# Editing a helical minibinder against 2-iminobutanoate/2-iminopropanoate deaminase

An asparagine in a loop of 2-iminobutanoate/2-iminopropanoate deaminase marked the site addressed by this 90-residue minibinder. Its amide side chain can both donate and accept hydrogen bonds, and the surrounding loop offered a mixture of polar groups and hydrophobic side chains. All structures and binding effects described here were predicted by computation, and none was measured experimentally.

Target sequence: MEKIAIQTNQAPAAIGPYSQAVRVGNLVFTSGQLPVNPTTGELVTGDIQAETRQCLENVKAILEAAGTSLDNAIKLTVFIKDMDQFGKINEVYGTYFPKDKPARSCVEVARLPKDVNVEIEAIAVIK

Starting binder sequence: DDNMSPAELVVENRRLTKEVKAKLKILQALPEKSEATKTLILQMEKGIEYAEQALSSSDRENPPQLKAIRRSYKSSLVRFKAIMKKIAAQ

Predicted structure:
């Protein structure tokens, strides 16, 4: 099975030595998505819920470009700067997975790229 | 709005591929490139590669993928026009 790099302008450009996602067979692995608005190229800051929403919208756009959707996500990993904000993050997260919830890890980290407060990656299947 | 069939999306994406390739050539020929221009070149190069892989597939049509390719191409053309307008204003 070949490794296929996914590309869309509906998520932040992959500036650097990585792809927005890669597909192998029926599996898609996204890069960790920062809270960057793909239209403006600017960081969403100052509101952890808006930041979380932007990360999930970016993951969603990448999965759609790969020919799948969030409904077909099987694993999410959520990287958080401050675990005290988990409740607020979880409120937004829940709105994206109303049924058939994917597996999830959530971890607090020392730093994230661009000093953001949240980063989210996903693994999904293509049916 | 755009309720294109998968077959119509394939035809449209082939047309857009040719157009984006032509615009990419113009950007690559610029003597000086802003960061916005460098980013658009990268997006166009990756987008063409992805689209050609998707359009050469004989398996089955995937409407979400085809729609996403079309949206990315249209976004690239809008940004191309903005860059060229800015250059012309100098």
């Amino acid at each position: 099975m070949e490794k296929i790099a996914i590309q869309t302008n509906q998520a932040p450009a992959a500036i650097g030595p990585y792809s927005q996602a890669v597909r192998v067979g029926n599996l898609v692995f996204t890069s960790g998505q920062l809270p960057v608005n793909p239209t403006t190229g600017e960081l969403v800051t100052g509101d952890i819920q808006a930041e979380t929403r932007q990360c999930l919208e970016n993951v969603k756009a990448i999965l759609e470009a790969a020919g799948t959707s969030l409904d077909n996500a099987i694993k999410l990993t959520v990287f958080i700067k401050d675990m005290d904000q988990f409740g607020k993050i979880n409120e937004v997260y829940g709105t994206y997975f109303p049924k058939d919830k994917p597996a999830r890890s959530c971890v607090e980290v020392a730093r994230l790229p661009k000093d953001v407060n949240v980063e989210i990656e996903a693994i999904a299947v293509i049916k | 709005d755009d309720n294109m069939s998968p077959a119509e999306l394939v035809v449209e994406n082939r047309r857009l591929t040719k157009e984006v390739k032509a615009k990419l050539k113009i950007l690559q020929a610029l003597p000086e490139k802003s960061e916005a221009t460098k980013t658009l070149i990268l997006q166009m190069e990756k987008g063409i590669e992805y689209a050609e892989q998707a359009l050469s597939s004989s398996d089955r049509e995937n409407p979400p993928q085809l729609k996403a390719i079309r949206r990315s191409y249209k976004s690239s053309l809008v940004r191309f026009k903005a860059i060229m307008k800015k250059i012309a204003a100098q």

In the starting model, binder S72, S75 and S76 on helix 3 gathered around that asparagine, target N9, while binder A68 rested on target A65. Along helix 2, binder L42, Q43 and K46 met target I15, A13 and Q7, respectively, and binder Y50 lay across target I4, I6 and Q7. Each edit was made to the best binder so far, called the reference, and judged against it.

## Design 1: Q43L

With Q43L, the binder was predicted to bind far more weakly than the starting design. The glutamine on helix 2 had rested against target A13, whereas the leucine variant could not be placed reliably on the target. Leucine is similar in size but has no amide, which suggested that polarity or shape mattered here.

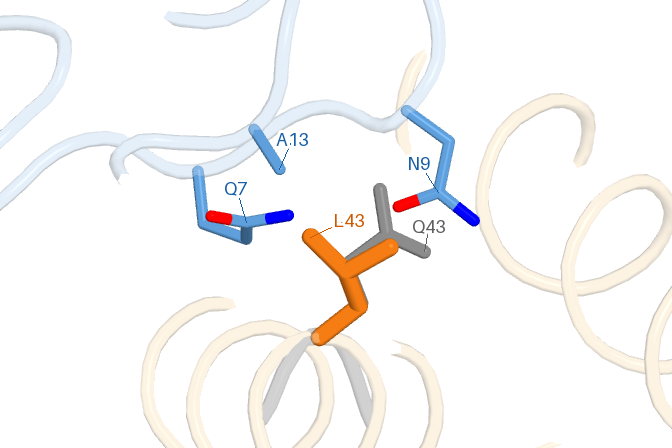
Q43L is overlaid on the reference pose, with the old side chain gray, the new one orange, and target Q7, N9 and A13 blue. In every panel, a dashed line is a polar contact in that particular model; the text follows the consensus of the predictions, so the two can differ.

## Design 2: S75A

The S75A design was also predicted to bind much more weakly. Binder S75 on helix 3 had lain against target N9, and with alanine the model found no dependable binding arrangement. Since the edit removed only a hydroxyl, that group probably helped to accommodate the target's amide.

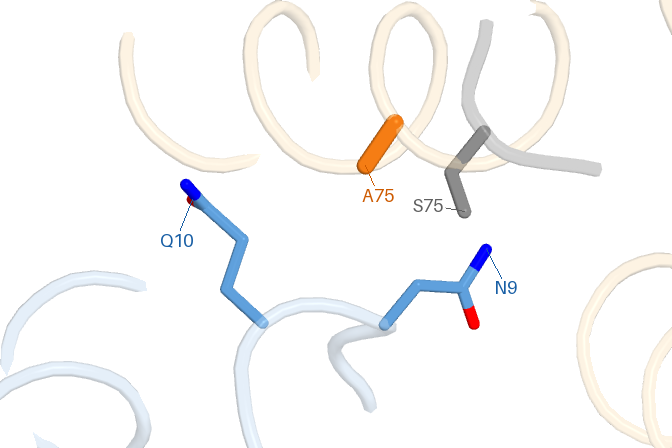
The S75A edit is shown beside target N9 and Q10.

## Design 3: L42W

L42W left predicted binding about the same. On helix 2, leucine had contacted target I15, and tryptophan extended this to A13 and A14. Binder R71 gained a salt bridge with target E64, and binder S75 a hydrogen bond to target Q10. However, binder Y50 lost target I4, while binder S72 rearranged its hydrogen bonding to target N9 and ceased to pack against it. The gains and losses may have cancelled, and the edit was not kept.

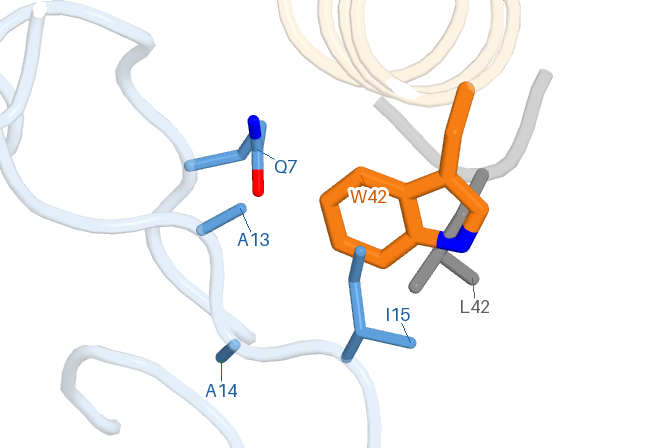
The L42W edit is shown with target Q7, A13, A14 and I15.

## Design 4: K46R

The binder carrying K46R was predicted to bind more tightly. Arginine preserved the lysine's contact with target Q7 and added hydrogen bonds from helix 2 to the backbone of target A14 and Y18. Both residues are positively charged, so the gain probably came from arginine's longer reach and broad guanidinium group, which can bridge separate backbone carbonyls. This design became the reference.

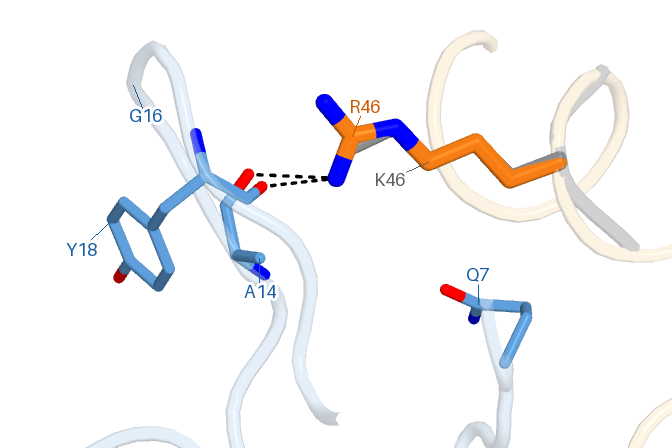
The K46R edit is shown with target Q7, A14, G16 and Y18.

## Design 5: Q53N

Adding Q53N gave a design predicted to bind far more weakly than the K46R reference. Binder Q53 on helix 2 had leaned on target I4, but asparagine, shorter by a methylene, made no lasting contact. Binder Y50 also lost target I4, binder L42 lost target I15, and binder R46 lost its hydrogen bond to target Y18. The longer side chain apparently helped to seat the whole helix.

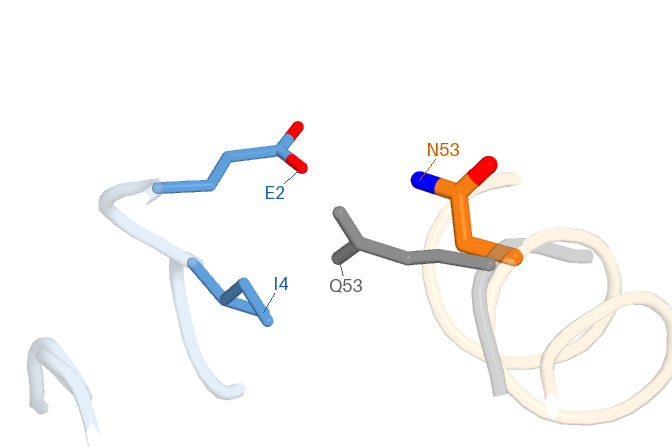
The Q53N edit is shown near target E2 and I4.

## Design 6: Y50L

The Y50L design was predicted to bind much more weakly. The tyrosine on helix 2 had covered target I4, I6 and Q7 and formed a hydrogen bond to the backbone of target A65. With leucine, the binder's placement became uncertain. A shorter, branched side chain may have been a poor substitute for the flat ring, although this edit alone could not separate the ring from its hydroxyl.

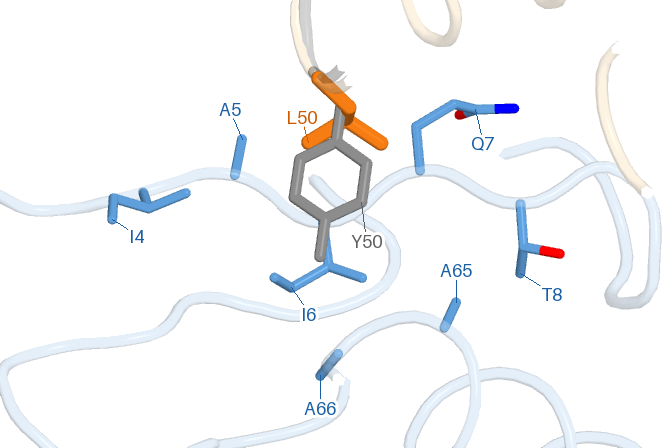
Y50L is overlaid on the reference pose, among target I4, I6, Q7, A65 and their neighbors.

## Design 7: R46N

After R46N, the binder was predicted to bind far more weakly. Arginine had lain along target Q7 and reached the backbone of target A14 and Y18, but asparagine yielded no trustworthy complex. Although asparagine can donate hydrogen bonds, it is neutral and was probably too short to span this loop.

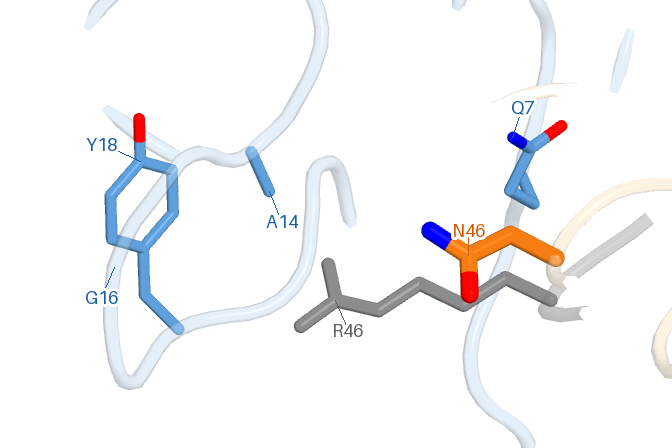
The R46N edit is shown with target Q7, A14, G16 and Y18.

## Design 8: Q43R

Q43R produced a binder predicted to bind much more weakly. In the reference, binder Q43 touched both N9 and A13 of the target, and with arginine no reliable docking emerged. Together with the leucine result, this suggested a need for glutamine's particular size and neutral amide, beyond polarity alone.

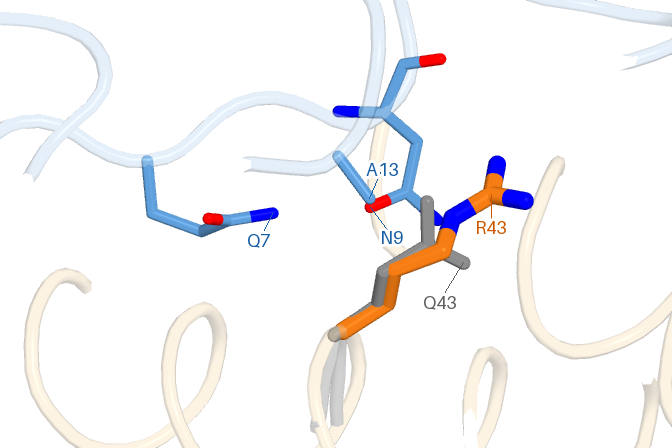
Q43R is overlaid on the reference pose beside target Q7, N9 and A13.

## Design 9: S72Y

The S72Y design was predicted to bind far more weakly. Binder S72 on helix 3 had hydrogen-bonded to target T8 and nestled against target N9, with hydrogen bonds involving the backbones of both partners. The tyrosine variant had no well-defined position on the target. Such backbone contacts require a close approach, which a bulky ring probably prevented.

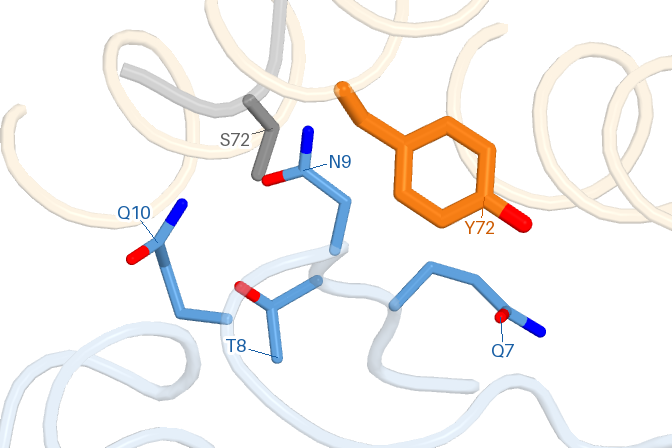
The S72Y edit is shown with target Q7, T8, N9 and Q10.

## Design 10: L42F

With L42F, the binder was predicted to bind about as tightly as the reference. Phenylalanine retained leucine's contact with target I15 and also reached target A14. As with tryptophan, covering more of this loop brought no evident benefit, so leucine stayed.

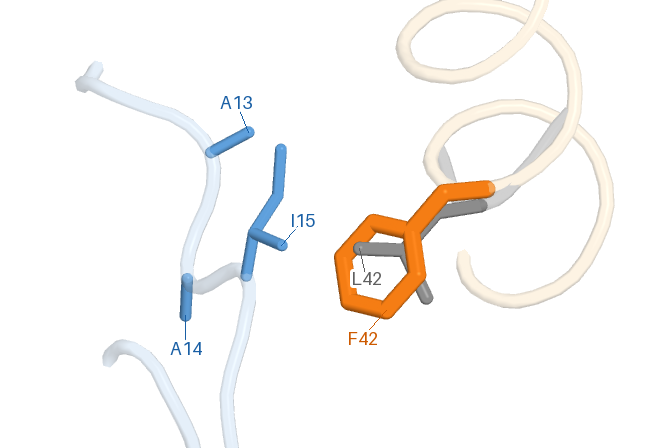
The L42F edit is shown beside target A13, A14 and I15.

## Design 11: R46H

The binder bearing R46H was predicted to bind much more weakly. Where arginine had engaged target Q7, A14 and Y18, histidine left the model without a convincing complex. Like asparagine, histidine is shorter than arginine, and it is mostly uncharged at neutral pH. Reach, positive charge or both therefore seemed important.

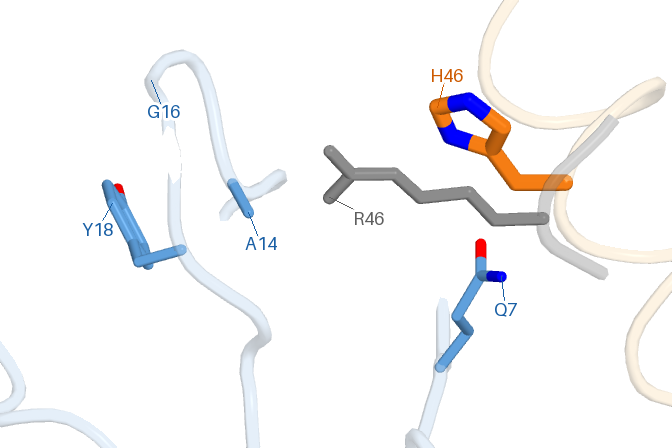
The R46H edit is shown with target Q7, A14, G16 and Y18.

## Design 12: R71S

Predicted binding was essentially unchanged by R71S. Arginine on helix 3 had only grazed target Q10, and serine did the same, while binder S75 gained a hydrogen bond to target N9. Tolerance of so different a side chain suggested a peripheral position. The edit was not carried forward.

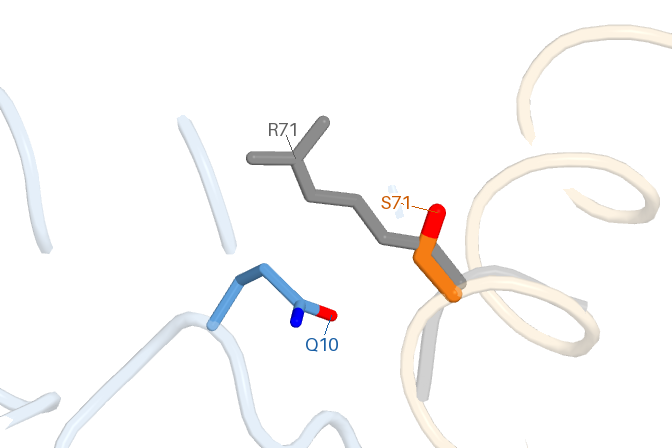
The R71S edit is shown near target Q10.

## Design 13: Y50F

The Y50F design was predicted to bind about as tightly as the reference. Phenylalanine still covered target I4, I6 and Q7 but could not hydrogen-bond to the backbone of target A65. Set beside Y50L, this pointed to the ring as the main contributor. New hydrogen bonds from binder Q65 to the backbone of target A65 and A66 may also have offset the missing hydroxyl. Tyrosine was retained.

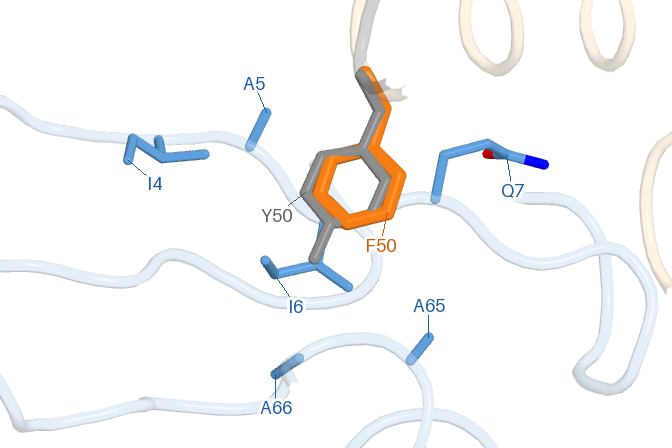
The Y50F edit is shown with target I4, A5, I6, Q7, A65 and A66.

## Design 14: Q43N

With Q43N, the binder was predicted to bind far more weakly. Glutamine had fitted against target N9 and A13, whereas the asparagine variant could not be positioned with any certainty. Because the amide was preserved, the length of the side chain appeared to matter as well as its chemistry.

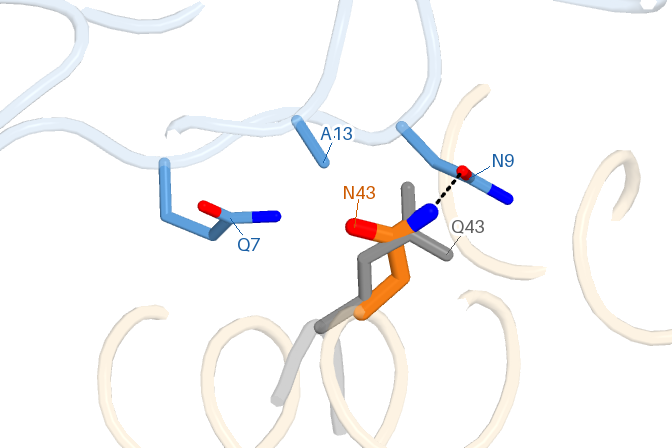
The Q43N edit is shown beside target Q7, N9 and A13.

## Design 15: S76T

S76T gave a design predicted to bind much more weakly. Threonine on helix 3 kept the serine's hydrogen bond to target N9, but binder S72 lost its hydrogen bond to target T8 and its packing against N9, and binder L42 left target I15. New contacts from binder Y50 to target A65, binder R71 to target E64 and binder R79 to the backbone of target N9 did not compensate. The added methyl group may have shifted a closely fitted interface.

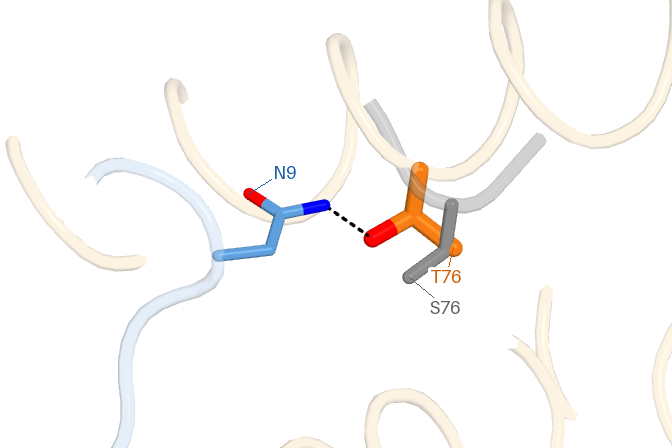
The S76T edit is shown beside target N9.

## Design 16: Q65L

The Q65L design was predicted to bind more tightly. Binder Q65 on helix 3 had only brushed target E64, A65 and G67, at the end of a target helix. Leucine settled against target A66 and G67, and binder S75 gained a hydrogen bond to target N9. That bond had also appeared with R71S without benefit, so the likelier explanation was a hydrophobic side chain covering these small target residues. K46R+Q65L became the reference.

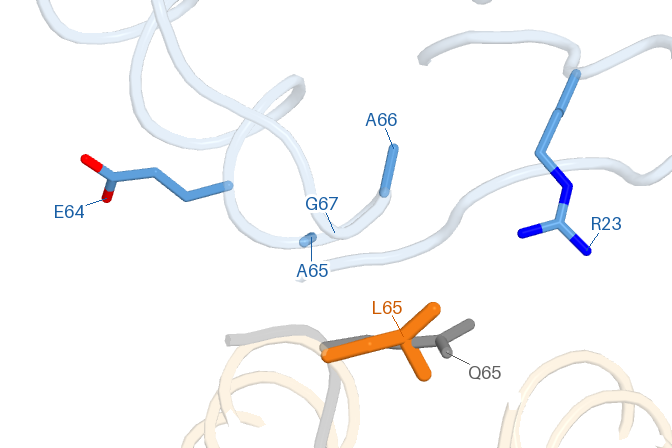
The binder's Q65L edit is shown with target R23, E64, A65, A66 and G67.

## Design 17: S72V

Against the new reference, the S72V design was predicted to bind far more weakly. Serine had hydrogen-bonded to target T8 and N9, while valine gave no dependable bound arrangement. Valine is much smaller than the tyrosine tried earlier, but it is branched and lacks a hydroxyl. The position seemed to require a side chain both small and polar.

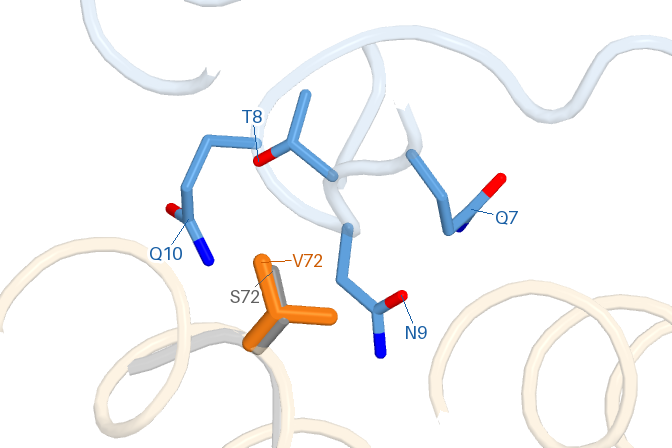
S72V is overlaid on the reference pose beside target Q7, T8, N9 and Q10.

## Design 18: Y50H

With Y50H, the binder was predicted to bind more weakly. Histidine kept tyrosine's contact with target I6 and its hydrogen bond to the backbone of target A65, but no longer packed against target I4 or Q7. It gained a hydrogen bond to the Q7 backbone, and binder S72 gained one to target Q10. These polar additions apparently could not replace the coverage of a larger, more hydrophobic ring.

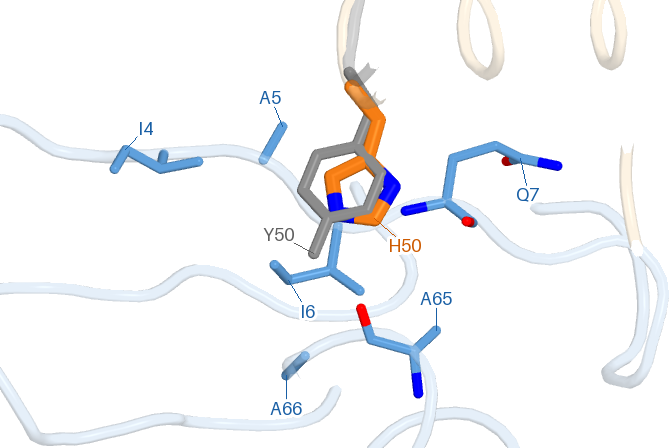
The Y50H edit is shown with target I4, A5, I6, Q7, A65 and A66.

## K46R+Q65L and the preferences of the site

The best design overall was K46R+Q65L. It was predicted to bind far more tightly than the starting binder, and its interface was modelled with confidence.

Final binder sequence: DDNMSPAELVVENRRLTKEVKAKLKILQALPEKSEATKTLILQMERGIEYAEQALSSSDRENPPLLKAIRRSYKSSLVRFKAIMKKIAAQ

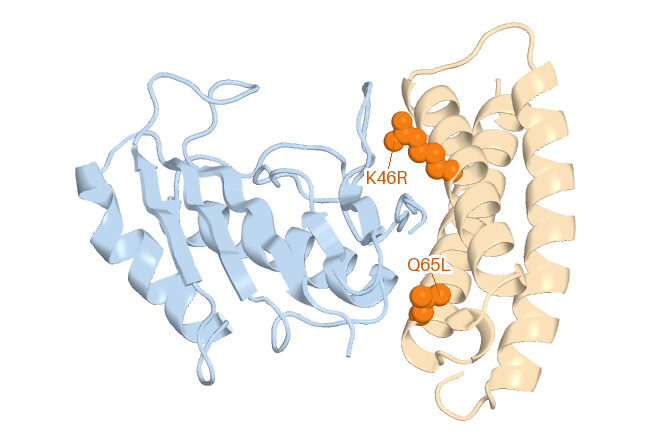
The whole final complex is shown with the target pale blue, the binder pale orange, and the side chains changed by K46R+Q65L as orange spheres.

On helix 3, the predictions favored serines at binder positions 72, 75 and 76, fitted closely around target N9. They disfavored added bulk or branching at 72 and 76 and removal of the hydroxyl at 75. At binder position 65, they preferred hydrophobic leucine to glutamine against target A66 and G67.

On helix 2, they favored arginine at binder position 46, which in the final model hydrogen-bonded to the backbone of target A14, G16 and Y18. Binder position 50 called for tyrosine or phenylalanine over target I4, I6 and Q7, and positions 43 and 53 for the full length of glutamine. Binder position 42 accepted larger hydrophobic residues, and position 71 on helix 3 accepted serine, all without gain. A salt bridge from binder D59 to target R23 was also present in the final model but was never tested.

Overall, the predictions favored small polar side chains where the chains came closest, a long positive donor for the target's loop backbone, and an aromatic ring over its isoleucines. The edits to avoid were those that crowded the serines, shortened the long polar side chains, replaced binder Q43, or exchanged that ring for leucine or histidine.